# A nanobody against a KTSC domain protein

Our target is a KTSC domain-containing protein from Azoarcus, and the sequence here may be just one domain of it. The site lies mostly on its strands, where hydrophobic and charged side chains sit together, and it includes the N-terminus.

The target sequence: MERYQNLSGRSSITGYEIGDGQIVVEYDDGSAYLFTKGSVGAGSVTEMARLARSGYGLYSYIAAVVKKRRAKRIR

The starting nanobody, a VHH of 113 residues: QVQLQESGGGLVQPGGSLRLSCAASGTFGKSLIVGWYRQAPGKERELVASILLSGSAKYAESVEGRFTISRDNVKNTLYLQMNSLKPEDTAMYYCRDFATDSWGQGTQVTVSS

Every structure and binding effect we discuss is a prediction, and none is a measurement. Numbering runs sequentially along each chain, without an antibody numbering scheme. At each step a script makes changes to the incumbent, the best design so far. Changed residues always belong to the binder, and target residues are identified as such.

## CDR1 and CDR2 on the target's strands

We begin with L52→Y + S56→L in CDR2. L52 rests against target M1, E17 and V24, while S56 only grazes M1. The variant is computed to be about neutral, so the starting design stays. Y52 keeps the same partners and L56 leans on M1. Hydrogen bonds appear to the backbone of target R73 and I74, but CDR1 loses target L34 and binder S54 loses its backbone bond to target E17. Gains and losses may simply cancel.

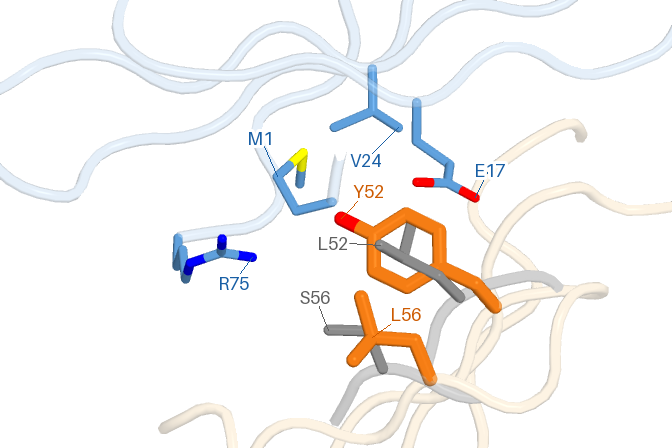
L52→Y + S56→L near target M1, E17, V24 and R75, with old side chains gray, new ones orange and target residues blue. The close-ups each come from a single predicted structure, whose polar contacts are dashed; the text follows the consensus of the predictions, so the two can differ.

Next comes I33→L + V34→M + A57→T + T100→D. Only I33, in CDR1, has steady contacts, with target L34 and I74. This set underperforms badly in silico, and no reliable complex is predicted. Leucine branches differently from isoleucine and may fit that hydrophobic patch less well, though the other changes could disturb the loops.

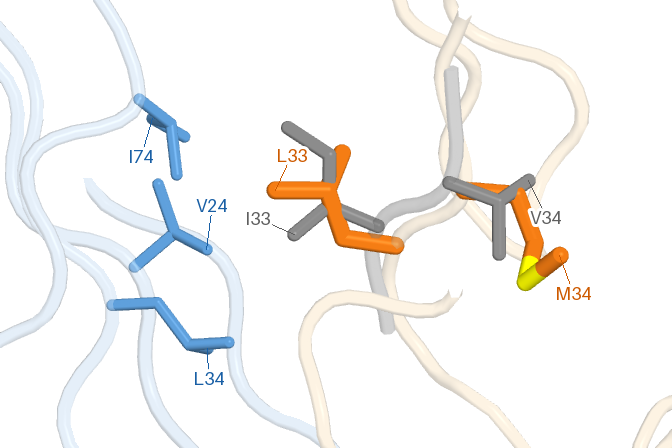
I33→L + V34→M, with target V24, L34 and I74.

Now take I33→F + K58→S. I33 meets the same patch, and K58 forms a salt bridge with target E26 while lying against the like-charged target R75. The pair is computed to be strongly unfavorable, with no trustworthy placement. Serine cannot make that salt bridge, and a phenyl ring may crowd the patch.

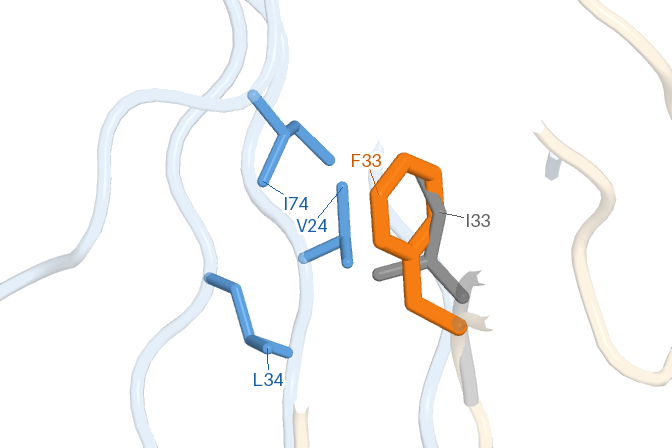
I33→F, with target V24, L34 and I74.

The next step is L52→V + K58→R, replacing the leucine against target M1, E17 and V24 and the lysine paired with target E26. It outperforms in silico and becomes the incumbent. V52 keeps only E17, and R58 preserves the lysine's contacts. Binder S54 and S56 now hydrogen-bond to the backbone of target M1, although binder L32 loses target L34. Valine may let CDR2 settle nearer the N-terminus, and arginine's broad charged group may suit E26, but we cannot divide the credit.

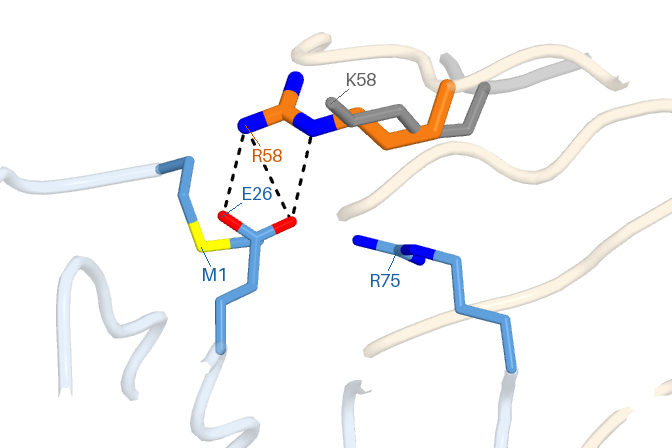
K58→R, with target M1, E26 and R75.

On that background we try L32→V + S56→V. L32 spreads over target E17, I18, G19, Q22, I23 and V24, with a backbone hydrogen bond to Q22. S56 touches target M1 and bonds to its backbone. The result is computed to be strongly favorable, and both changes carry forward. V32 gives up I18 and I23 but keeps the Q22 bond. V56 trades away the hydrogen bond while still touching M1, and binder V52 regains M1. A smaller footprint wins, perhaps because a compact residue at 32 seats the loop more comfortably.

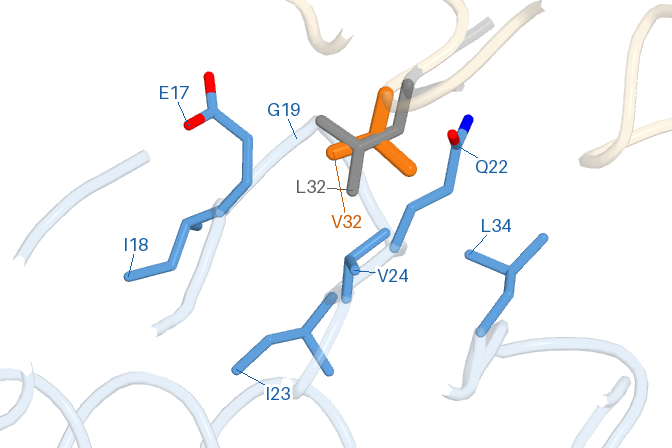
L32→V, with target E17, I18, G19, Q22, I23, V24 and L34.

## Around target E17, Q22 and K72

Consider S31→T + I33→Y + L53→M + S54→D. S31 brushes target Q22, I33 now contacts target V24 and I74, and L53 skims target E17 to G19. S54 hydrogen-bonds to target E17 and the M1 backbone. The variant underperforms heavily in silico and yields no dependable pose. Aspartate beside a glutamate invites repulsion, and tyrosine may be too large at 33.

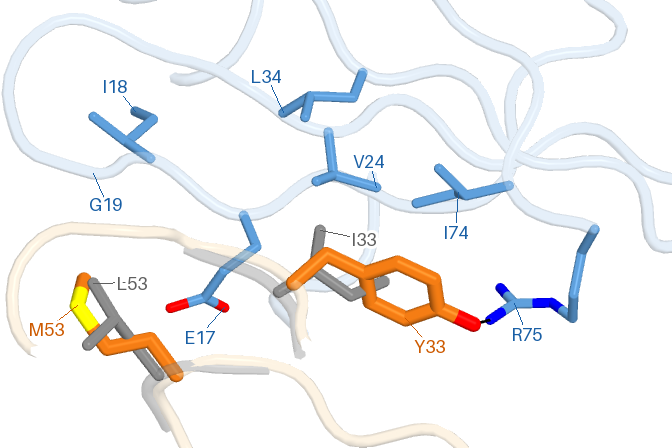
I33→Y + L53→M, with target E17, I18, G19, V24, L34, I74 and R75.

V32→I + D101→E lengthens each side chain by a carbon. V32 sits on target E17, G19, Q22 and V24, and D101, in CDR3, makes a salt bridge with target K72. These changes are computed to be strongly unfavorable. E101 keeps the bridge, and binder F98 adds a backbone bond to K72. I32 reaches target I18 and I23 but loses the backbone bond to Q22, suggesting that the extra bulk displaces the loop.

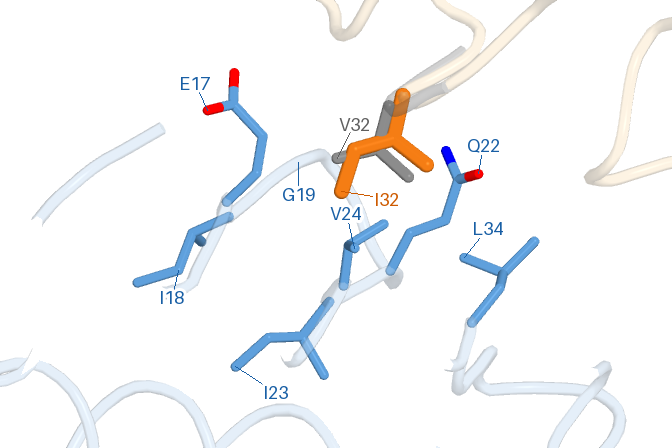
V32→I, with target E17, I18, G19, Q22, I23, V24 and L34.

With V52→R + R58→K, we replace the valine against target M1 and E17 and the arginine bridging to target E26. In silico, the pair underperforms by a wide margin, leaving the binding mode unresolved. Arginine might seem a natural partner for E17, but its long charged chain may not fit here, and the lysine could also be responsible.

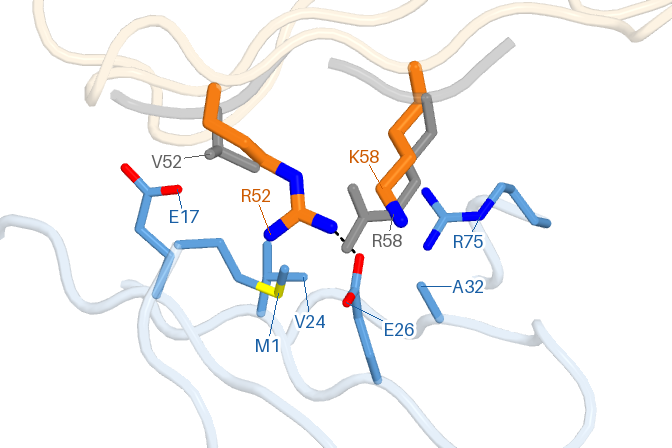
V52→R + R58→K, with target M1, E17, V24, E26, A32 and R75.

Then comes K30→H + A99→R. K30 now only grazes target Q22, and A99 lightly touches target Q22, L34 and T36. This step is computed to be unfavorable. H30 makes a backbone bond to Q22, R99 lies against Q22, and both R99 and binder F98 make backbone bonds to target K72. Binder R96 moves away from K72, but binder D101 loses its salt bridge there, which may outweigh the gains.

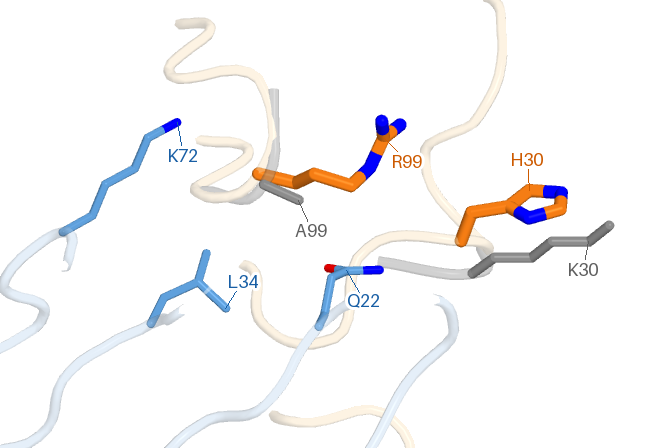
K30→H + A99→R, with target Q22, L34 and K72.

## The hydrophobic surface and its borders

V32→I + I33→Y + R58→V + F98→V touches all three loops. V32 holds target Q22 and its neighbors, I33 meets target V24 and I74, R58 pairs with target E26, and F98 rests on I74. The combination underperforms severely in silico, without a credible complex. It enlarges CDR1 side chains, removes a salt bridge and shrinks a hydrophobic contact, and any of these could matter.

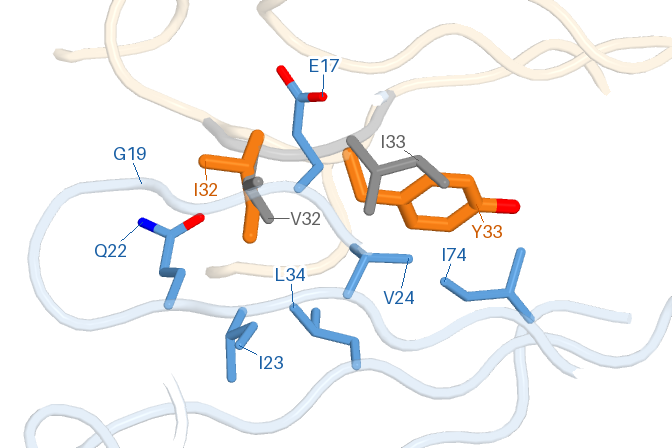
V32→I + I33→Y laid onto the earlier design's pose, with target E17, G19, Q22, I23, V24, L34 and I74.

V32→L + R58→K restores the starting residues at the contacts with target Q22 and E26. The reversal is computed to be strongly unfavorable. L32 keeps the Q22 bond and spreads onto target I18, I23 and L34, and binder K30 gains a backbone bond to Q22. However, K58 makes no bridge to E26 while staying near target R75, and binder V52 loses target M1. Broader contact at 32 apparently does not make up for those losses.

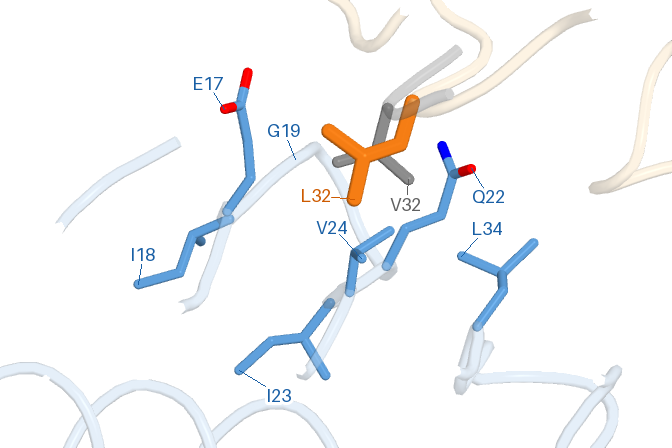
V32→L, with target E17, I18, G19, Q22, I23, V24 and L34.

Next is V32→T + V56→F, where V32 lies across target E17, G19, Q22 and V24, and V56 touches target M1. The variant greatly underperforms in silico and cannot be placed with confidence. Threonine has valine's shape but may bury a hydroxyl without a partner. Alternatively, the ring at 56 may crowd M1.

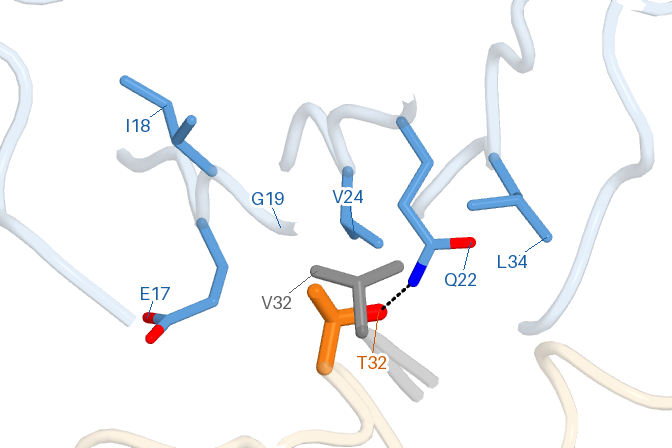
V32→T, with target E17, I18, G19, Q22, V24 and L34.

In S31→N + V52→I, the serine only skims target Q22, and the valine contacts target M1 and E17. The outcome is computed to be strongly unfavorable, with no reliable pose. The contacts do not explain this. Size at 52 is an incomplete answer, since tyrosine was tolerated there in an earlier background.

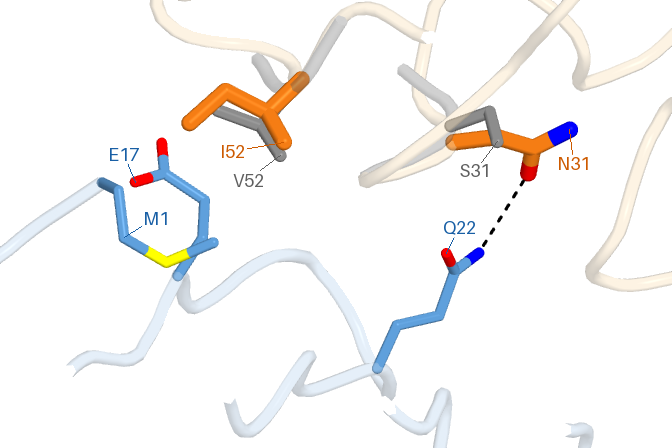
S31→N + V52→I, with target M1, E17 and Q22.

I33→F + F98→Y alters residues that share target I74, with I33 also touching target V24. This pair underperforms sharply in silico, and the docking becomes uncertain. A ring at 33 may again be too bulky, or the new hydroxyl at 98 may sit poorly beside a nonpolar surface.

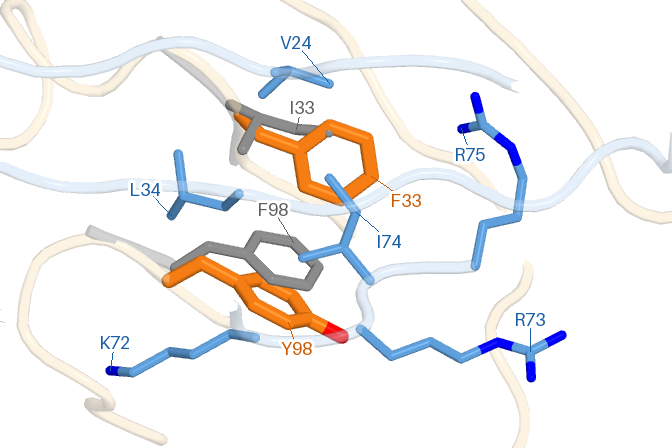
I33→F + F98→Y, with target V24, L34, K72, R73, I74 and R75.

## CDR3 and the neighboring loops

Now we try L53→F + V56→S + R96→Y + A99→P. L53 skims target E17 to G19, V56 touches target M1, R96 sits near the like-charged target K72, and A99 brushes target Q22, L34 and T36. The set is computed to be favorable and becomes the incumbent.

Y96 replaces the repulsion with a hydrogen bond to K72, and P99 settles against Q22 and L34, possibly stiffening CDR3. S56 recovers its bond to the M1 backbone, while F53 only grazes E17. Binder D101 loses close packing with K72 but keeps its salt bridge. Several changes plausibly help, and none is isolated. Valine at 56 is evidently dispensable in this setting.

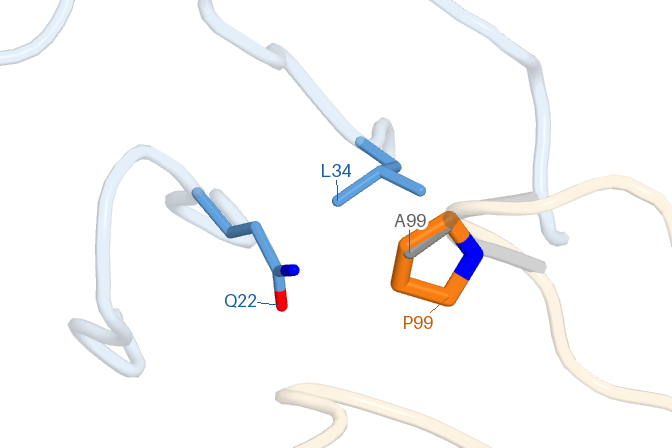
A99→P, with target Q22 and L34.

From there comes V32→I + F53→D + R58→K + P99→I. V32 bonds to target Q22, F53 grazes target E17, R58 pairs with target E26, and P99 contacts target Q22 and L34. In silico it underperforms drastically, giving no dependable complex. The changes at 32 and 58 have appeared in losing variants before, and D53 may add repulsion near E17.

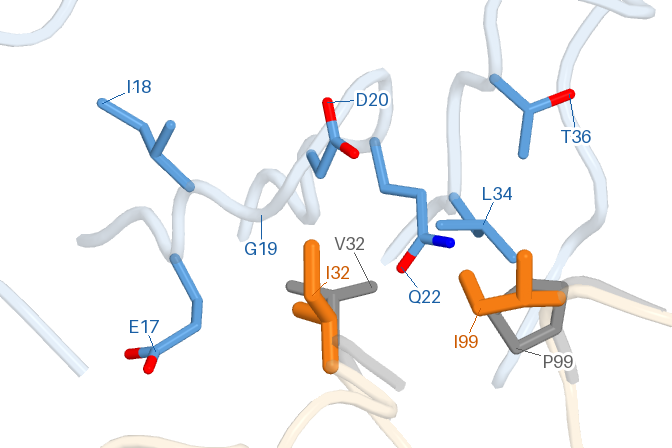
V32→I + P99→I laid onto the earlier design's pose, with target E17, I18, G19, D20, Q22, L34 and T36.

V32→S + I33→S replaces the valine on target E17, G19, Q22 and V24 and the isoleucine now spanning target V24, L34 and I74. It is computed to be strongly unfavorable, with no settled placement. Small polar side chains probably leave this hydrophobic surface poorly covered.

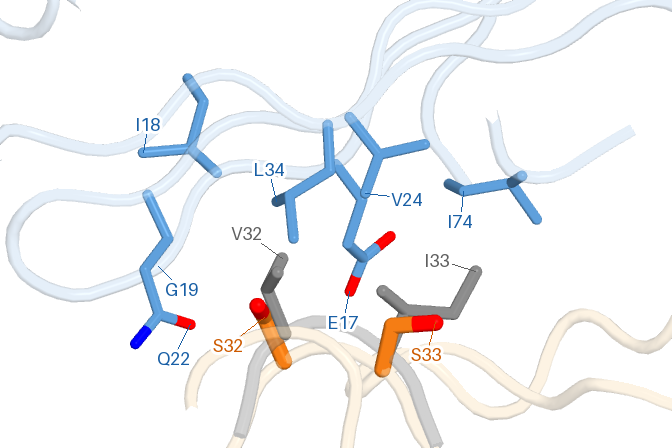
V32→S + I33→S laid onto the earlier design's pose, with target E17, I18, G19, Q22, V24, L34 and I74.

S50→E + F53→K changes CDR2 residues that lightly touch target R75 and E17, respectively. The variant underperforms in silico. E50 does form a salt bridge with R75, but K53 still only grazes E17, and binder I33 loses target L34. The new bridge may not repay that loss and the cost of drawing charges out of water.

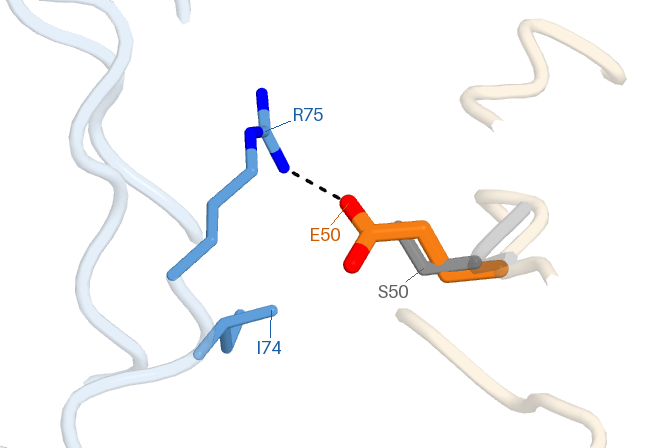
S50→E, with target I74 and R75.

Consider also I33→L + P99→S. I33 spans target V24, L34 and I74, and P99 contacts target Q22 and L34. The pair is computed to be strongly unfavorable. L33 retains V24 and I74, and S99 hydrogen-bonds to Q22, but neither now rests against L34. Uncovering that leucine is a likely cost.

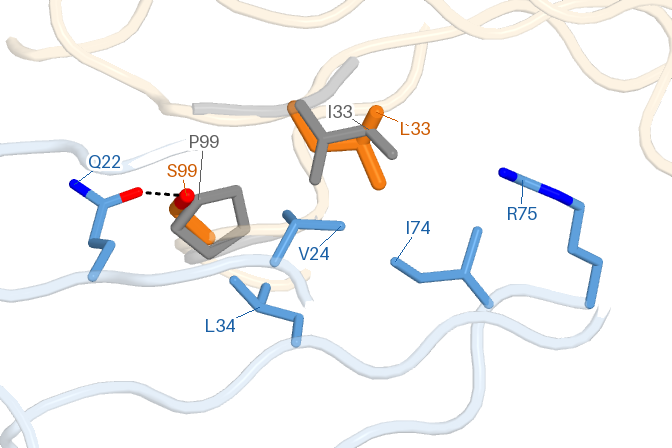
I33→L + P99→S, with target Q22, V24, L34, I74 and R75.

## What this target wants

The overall best design carries L32→V + L52→V + L53→F + K58→R + R96→Y + A99→P, with position 56 back at serine. It far outperforms the start in silico, and its interface is predicted with confidence.

Its sequence: QVQLQESGGGLVQPGGSLRLSCAASGTFGKSVIVGWYRQAPGKERELVASIVFSGSARYAESVEGRFTISRDNVKNTLYLQMNSLKPEDTAMYYCYDFPTDSWGQGTQVTVSS

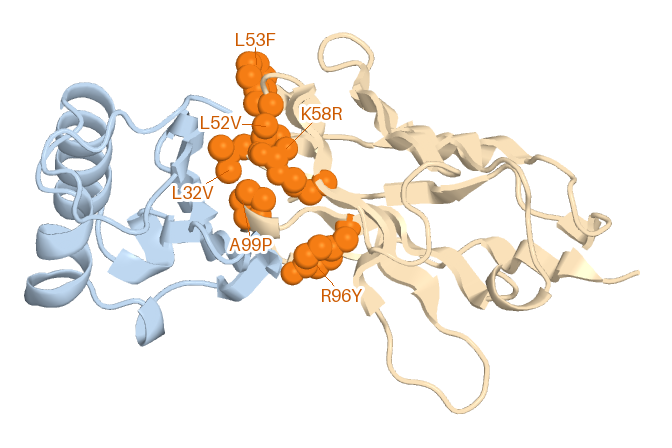
The whole final complex, with the target pale blue, the binder pale orange and side chains that differ from the start as orange spheres.

Because changes always came in groups, preferences at individual positions are inferences. In CDR1, the predictions favor a compact valine at 32, with its backbone bonded to target Q22, and isoleucine at 33 across target V24, L34 and I74. In CDR2, they favor valine at 52 and serine at 54 beside target M1 and E17, serine or valine at 56, and arginine at 58 reaching target E26. In CDR3, they favor F98 against target I74 and K72, P99 against target Q22 and L34, and neutral Y96 with acidic D101 around K72.

The predictions disfavor larger or polar residues at 32, every replacement tried at 33, acidic residues near target E17, and extra contacts gained by uncovering target L34 or breaking the salt bridges to target E26 and K72.